Client: The target is protein ACCELERATED CELL DEATH 6-like from Typha angustifolia, possibly a single domain of it: MRKKLFKLAMQDKWEEVIEIYKNNPQVQGENLTRAKGTTLHVAISAGKEDVALQLLLEVSKENVEKILKTKNETLSTPLHVAASHGMHRACWNMAERCPTLVTTERNRRGETPLFTAARHGKEDAFFALERWVQRVNPPPKDMRKRDVTHCRREEDGNSILHFAILGEYLGLANEIIEL

The starting nanobody, numbered sequentially along its chain, is: DVQLVESGGGLVQAGGSLRLSCAASGFTFSDYTMYWGRQAPGKGREWVSGIDAFRGTTAYASSVKGRFTISRDNAKNTLYLQMNNLKPEDTALYYCVKAKFYDDYLTEKLLDLAYWGQGTQVTVSS

Here is the predicted structure of the unmutated complex.
Amino acid sequence: MRKKLFKLAMQDKWEEVIEIYKNNPQVQGENLTRAKGTTLHVAISAGKEDVALQLLLEVSKENVEKILKTKNETLSTPLHVAASHGMHRACWNMAERCPTLVTTERNRRGETPLFTAARHGKEDAFFALERWVQRVNPPPKDMRKRDVTHCRREEDGNSILHFAILGEYLGLANEIIEL
Amino acid sequence: DVQLVESGGGLVQAGGSLRLSCAASGFTFSDYTMYWGRQAPGKGREWVSGIDAFRGTTAYASSVKGRFTISRDNAKNTLYLQMNNLKPEDTALYYCVKAKFYDDYLTEKLLDLAYWGQGTQVTVSS
Repeated sequence: MRKKLFKLAMQDKWEEVIEIYKNNPQVQGENLTRAKGTTLHVAISAGKEDVALQLLLEVSKENVEKILKTKNETLSTPLHVAASHGMHRACWNMAERCPTLVTTERNRRGETPLFTAARHGKEDAFFALERWVQRVNPPPKDMRKRDVTHCRREEDGNSILHFAILGEYLGLANEIIEL
Repeated sequence: DVQLVESGGGLVQAGGSLRLSCAASGFTFSDYTMYWGRQAPGKGREWVSGIDAFRGTTAYASSVKGRFTISRDNAKNTLYLQMNNLKPEDTALYYCVKAKFYDDYLTEKLLDLAYWGQGTQVTVSS
């Protein structure tokens, strides 16, 4: 099943991929290859945001957390890949289904999906995810108690603002400062 | 548990006006682009108008532009369609429509992947 799905995806036969995915829930959480990740990872990496959204619709409420927390070779969830590609619609819809994805899952570089969006300068994806962060963990009235660990890369502690400035994404840097 | 309940349809003479309402529940209304669709007798479903969630940007089918006005009241979770200068060809079952996933497109791209209400009948006599 996994090899058939991957072959169809590489042939750009996404309507057949969606149909098999819908009818075979057991494959939804499986990596299609060791390196490329689940069907969601493959669709997102291929630039097929509308396909990814259709695939997400076929995931049950019971299984969605497990499927969306599945990591590829770089330890990236589907949300990390969507964030790096600037796919703000996919980011919003995955975060809606499983809001903890935005702040708790880190890839091989130690980055949350929010951090990954910022590092790639993907403003629309970043703000889609930040809205979900605020809904799940509203800022306390005492800002000294604000938890911002999701904004730092585990390996070196660099902040989202640091990378926005280094990457010359001044529009994004200004938006981060105003948060 | 998405529910879309349309009202305000009826019989009206050509040149008249109606205002449709859609009460929405089961989702965060203020986050979603909303649409009106219609189905004339013996025809397929047709996109009429859309309004986005955040900017209030609107779009209209060419057949209704200038005559119909879409609006929303996020505090009341209600979508509206003001229909003026109605014509017999506007006779249709009118539907409130929500895409199954978040999207900011205003046009018909997502009608096949949407929740449709039960509809409210609009009949325009000559």

Consultant: All structures and binding effects here are computed, and confirming them would take experiments.

Client: Say we engineer F54P + D104I into the binder. F54, in CDR2, grazes target W92, and D104, in CDR3, hydrogen-bonds to target H88. Predicted gain, loss, or no real change?

Consultant: Loss, with no reliable placement on the target. Isoleucine cannot keep that hydrogen bond and proline may distort the loop, so either could be responsible. The starting design remains the parent, the best so far, until a variant beats it.

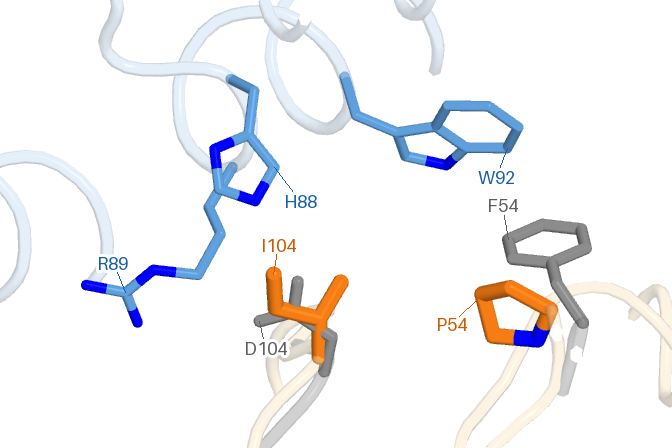
F54P + D104I overlaid on the parent's pose near target H88, R89 and W92, with old side chains gray, new ones orange and target residues blue. The close-ups each come from a single predicted structure, whose polar contacts are dashed; the text follows the consensus of the predictions, so the two can differ.

Client: Is F54L alone, changing that light touch on target W92, predicted to be harmful or helpful?

Consultant: Very helpful, and it becomes the parent. L54 itself makes no lasting contact. Binder D104 now leans against target H88 and takes over from binder D103 in a salt bridge to target R89, while binder K109 settles against target D50. The benefit seems indirect, and its cause is unclear.

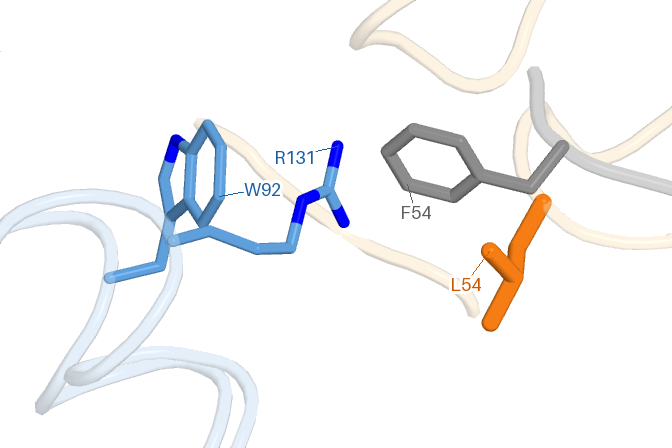
F54L beside target W92 and R131.

Client: CDR3's Y102 rests against target R89 and W92, its backbone hydrogen-bonding to N93. Is the Y102W variant a weaker or stronger partner in the model?

Consultant: Much weaker, it appears, with no trustworthy pose. The larger ring may be hard to accommodate in this parent, though no contacts show that.

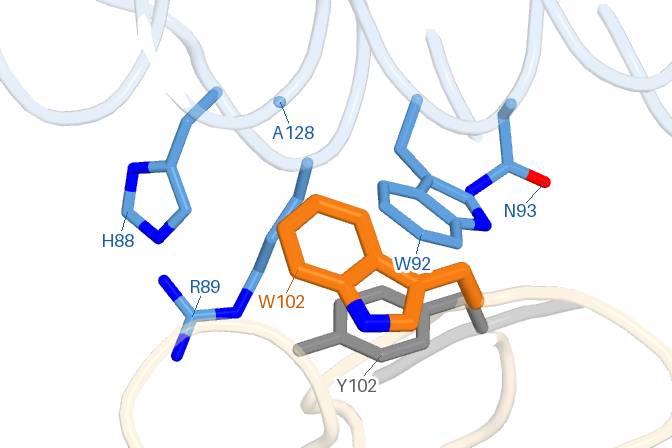
Y102W among target H88, R89, W92 and N93.

Client: Y32, in CDR1, hydrogen-bonds to target E96, and F101, in CDR3, lies against target L53 and L57. Is Y32K + F101T a neutral change in predicted binding?

Consultant: No, it's severely detrimental, and the pose becomes uncertain. Threonine would cover little of the two leucines, and lysine may not replace tyrosine's bond despite its suitable charge. Their effects can't be separated.

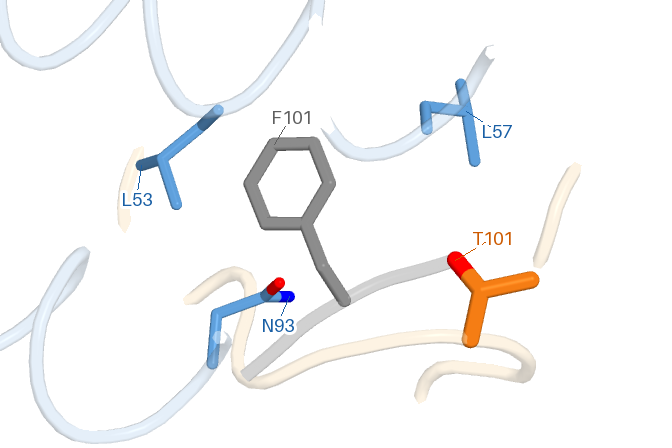
The F101T swap near target L53, L57 and N93.

Client: CDR1's D31 touches target W92 and forms salt bridges with R131 and R135. True or false: with D31M, predicted binding falls below the parent's.

Consultant: True, far below, and no dependable complex emerges. Methionine has no charge to offer those arginines, which probably matters.

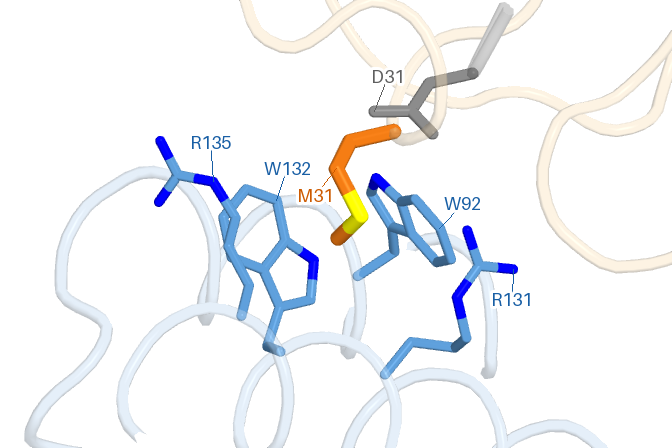
D31M beside target W92, R131, W132 and R135.

Client: Say we put D31E at that same spot by the target's arginines. Computed gain, loss, or no real change?

Consultant: A large loss, again without a credible pose. The charge survives but the side chain is a carbon longer, so the site seems to need aspartate's short reach as well.

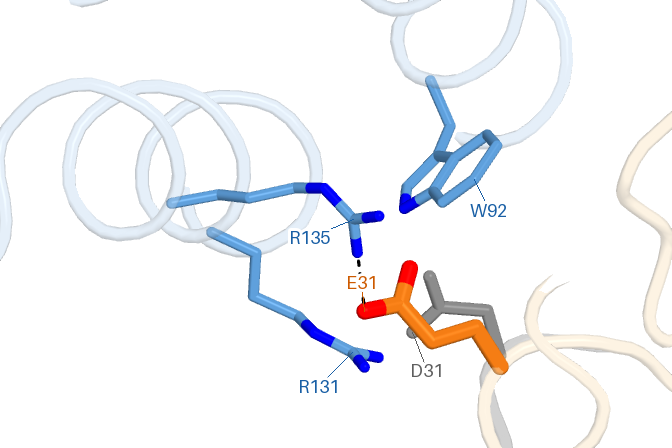
D31E near target W92, R131 and R135.

Client: Is Y102R, replacing the ring against target R89 and W92, expected to harm or help?

Consultant: To harm, badly. The model cannot place this binder with confidence. Losing the aromatic surface and bringing a positive charge near target R89 are both plausible costs.

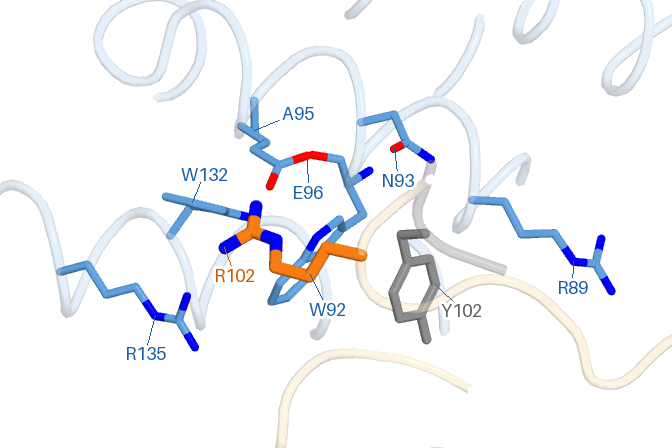
Y102R overlaid on the parent's pose near target R89, W92, N93 and E96.

Client: CDR3's Y105 hydrogen-bonds to target D50 and, like Y102, touches R89. Is the Y102W + Y105R variant a weaker or stronger predicted partner?

Consultant: Stronger, it appears, and it's the new parent. W102 keeps the tyrosine's contacts and adds target H88. R105 forms a salt bridge with target D50, displacing binder K109 as its partner, and still lies along R89 despite their like charges. Binder D103 regains its bridge to R89. Since Y102W alone fares poorly, R105 seems to make the difference, though it is never tried singly.

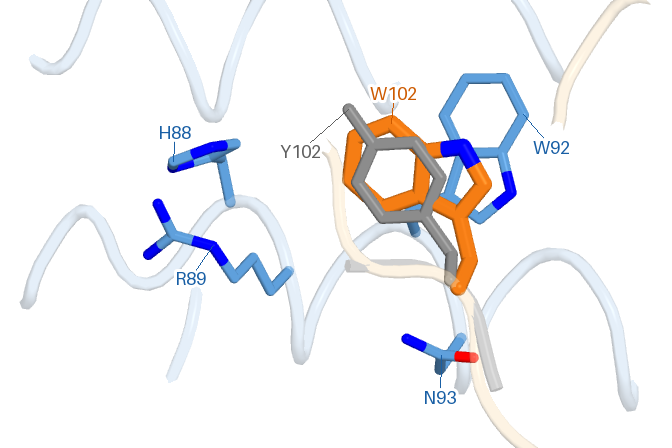
The Y102W swap among target H88, R89, W92 and N93.

Client: In CDR3, K100 rests on target L57 and L113 on target Q54. Is K100I + L113T neutral in the predictions?

Consultant: No, it's strongly detrimental. I100 only skims L57, and T113 loses steady contact. Both side chains are shorter and branch close to the backbone, so they probably lack the reach.

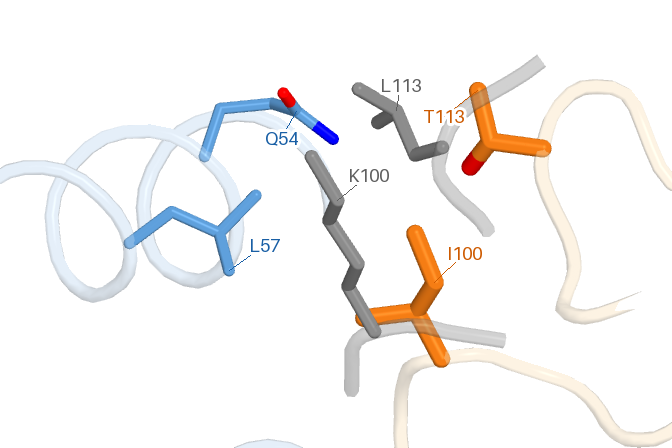
K100I + L113T by target Q54 and L57.

Client: Binder L54 has no stable hold on the target. True or false: with L54F, predicted binding is worse than the parent's.

Consultant: False; it's about the same, so the parent stays. The restored ring meets target R131 without evident benefit. Leucine's earlier advantage apparently depends on the rest of the binder.

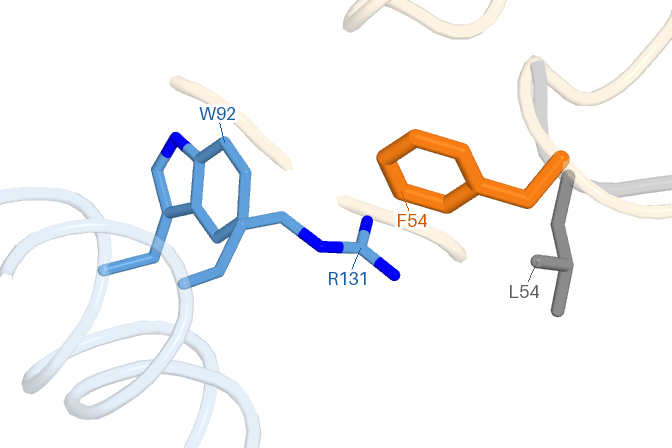
L54F beside target W92 and R131.

Client: Say we engineer in W102Y + R105G. W102 spans target H88, R89 and W92, and R105 pairs with target D50. Predicted gain, loss, or no real change?

Consultant: A large loss. Y102 keeps target W92 and the backbone bond to N93 but misses H88 and R89, while G105 holds nothing. Glycine removes the salt bridge and may loosen the loop, although the tyrosine could share the blame.

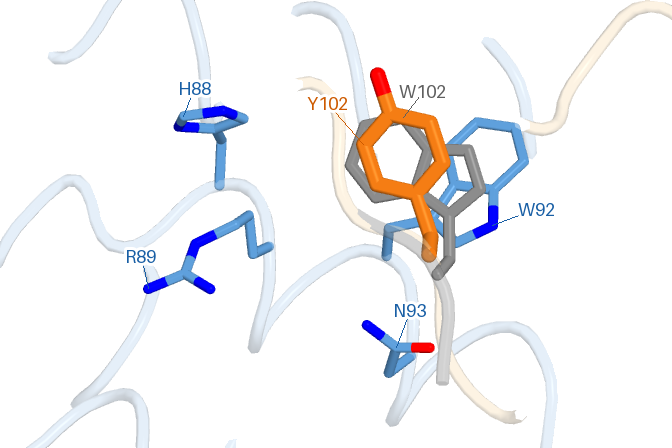
The W102Y swap among target H88, R89, W92 and N93.

Client: Is D31F + W102Y harmful or helpful in the model? It changes the aspartate paired with target R131 and R135, and the ring reaching H88.

Consultant: Very harmful, despite new contacts. F31 nestles against target W92, R131, W132 and R135, and binder T28, S30 and A53 gain hydrogen bonds to those arginines. But D31's salt bridges vanish, Y102 misses target H88, and binder L113 leaves target Q54. Extra contact apparently cannot offset these losses.

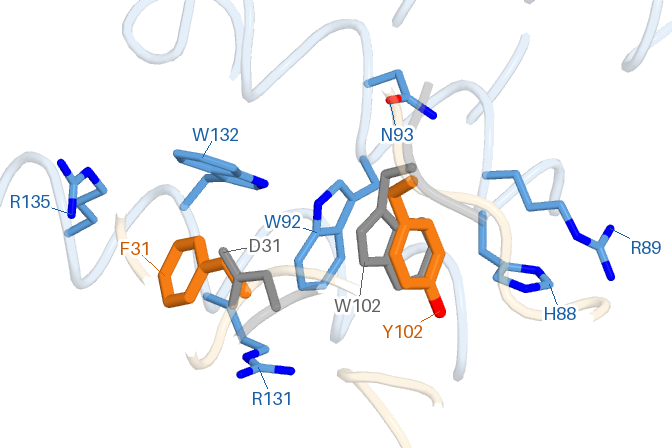
D31F + W102Y near target H88, W92, R131, W132 and R135.

Client: Binder D104 hydrogen-bonds to target H88 and pairs with R89. Is the D104A variant expected to be a weaker or stronger partner?

Consultant: Much weaker, it appears. A104 still touches H88, but the binder shifts. Its W102 loses target R89 and N93 and meets A128, its R105 trades target D50 for D124, and its D103 takes over the H88 bond. D104's carboxylate probably keeps the loop in register.

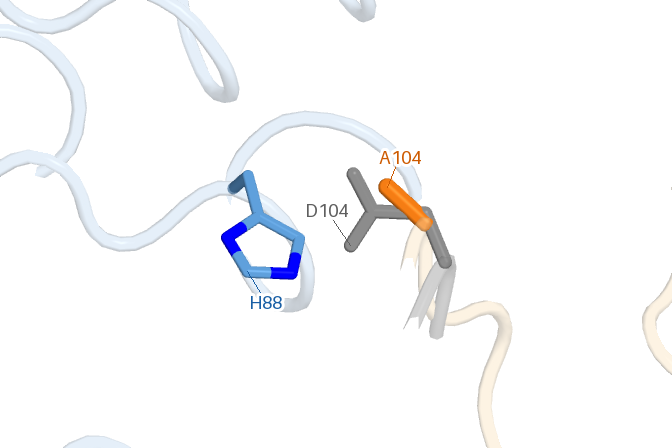
D104A beside target H88, with the parent overlaid on the variant's pose.

Client: Y32 bonds to target E96, and L113 touches target Q54. Is Y32H + L113P neutral for computed binding?

Consultant: No, it's detrimental. H32 preserves the E96 bond, P113 touches target L57 instead of Q54, and binder R105 no longer lies against target R89. Proline may reshape CDR3, but histidine could contribute too.

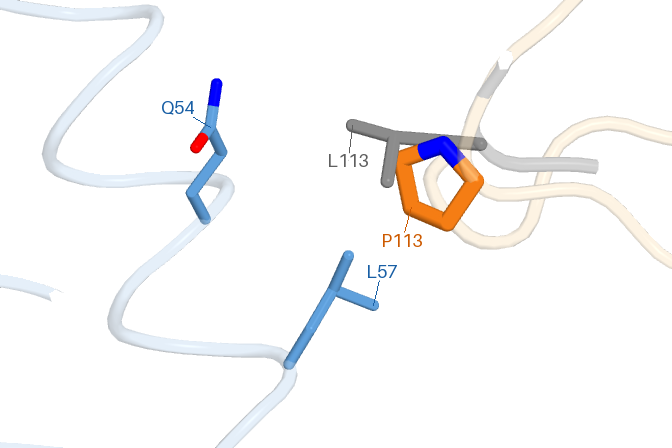
The L113P swap near target Q54 and L57.

Client: True or false: with only L113S, at that contact with target Q54, the binder is predicted to trail the parent.

Consultant: True, by a wide margin. Serine scarcely reaches Q54. Leucine's nonpolar bulk seems to matter even against a polar partner, perhaps also by supporting the loop.

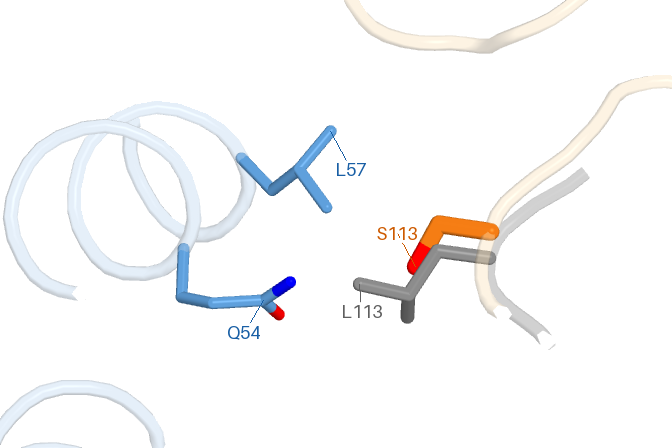
L113S near target Q54 and L57.

Client: Say we introduce L54F + A99L. Neither L54 nor CDR3's A99 steadily touches the target. Modelled gain, loss, or no real change?

Consultant: Gain, and this becomes the parent. F54 lies against target W92 and R131, while L99 makes no lasting contact. L54F alone is neutral on the same parent, which points to A99L, at least alongside F54. It may brace the loops internally, but the contacts don't establish that.

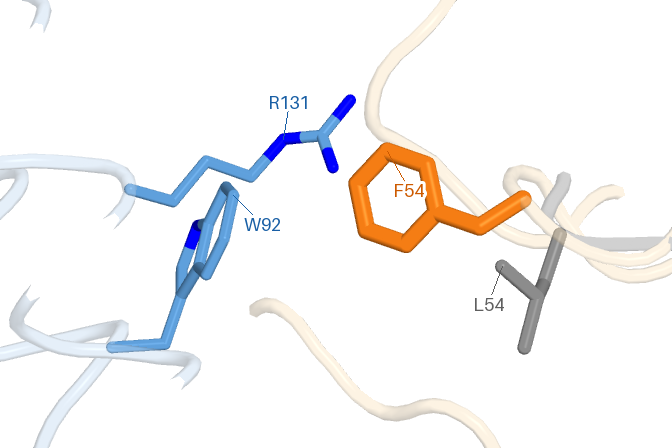
The L54F swap beside target W92 and R131.

Client: F101 covers target L53 and L57, and D103 pairs with target R89 while sitting near the like-charged D50. Is F101N + D103F predicted to be harmful or helpful?

Consultant: Very harmful, leaving no convincing pose. Asparagine suits the leucine patch poorly and phenylalanine cannot form a salt bridge, so either could outweigh any relief of repulsion.

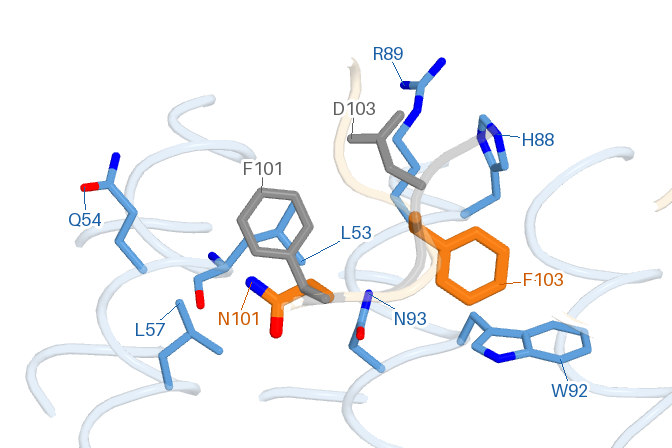
F101N + D103F overlaid on the parent's pose near target L53, L57, H88 and R89.

Client: D104 holds target H88 and R89, and R105 pairs with target D50. Is the D104G + R105Y variant a weaker or stronger predicted partner?

Consultant: Much weaker, it appears. G104 loses contact, Y105 moves to target H88 and D124, and binder F101 slips off target L57. The drift toward D124 echoes D104A, again suggesting that D104 positions the loop, though both swaps remove salt bridges.

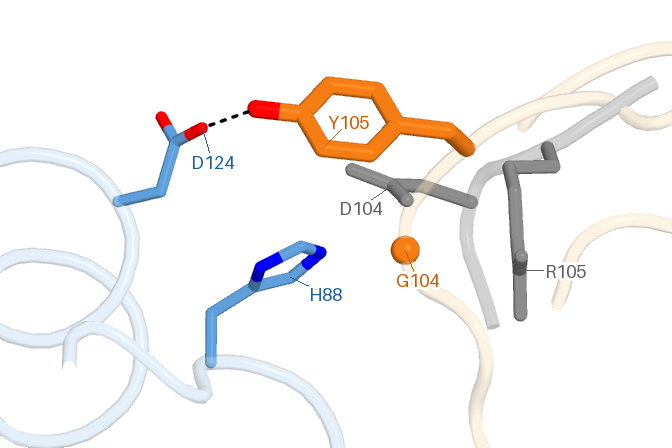
D104G + R105Y near target H88 and D124, with the parent overlaid on the variant's pose.

Client: Which design comes out best overall?

Consultant: The one carrying A99L + Y102W + Y105R, with F54 restored. It is predicted to bind far better than the start, through a confidently modelled interface: DVQLVESGGGLVQAGGSLRLSCAASGFTFSDYTMYWGRQAPGKGREWVSGIDAFRGTTAYASSVKGRFTISRDNAKNTLYLQMNNLKPEDTALYYCVKLKFWDDRLTEKLLDLAYWGQGTQVTVSS

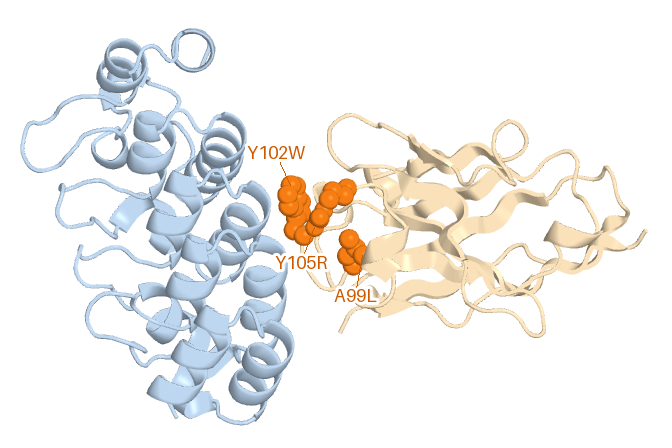
The final complex, with the target pale blue, the binder pale orange and side chains that differ from the start as orange spheres.

Client: So what does this target want from a binder?

Consultant: The predictions favor precisely placed charges around an aromatic core, all against the target's helices. Binder position 31 needs aspartate facing target R135, and 104 needs aspartate for target H88 and R89, with D103 beside it. Tryptophan at 102 suits target H88, R89 and W92 when accompanied by R105, which pairs with target D50. Leucine at 113 suits target Q54, and leucine at 99 appears to help indirectly, while the preference at 54 depends on context.

Binder F101 and K100 on the target's leucine patch and Y32 at target E96 look worth keeping, though they are only changed in pairs. The predictions argue against lengthening or neutralizing D31, stripping D104's carboxylate, putting arginine at 102, shrinking L113, or trading salt bridges for more nonpolar contact.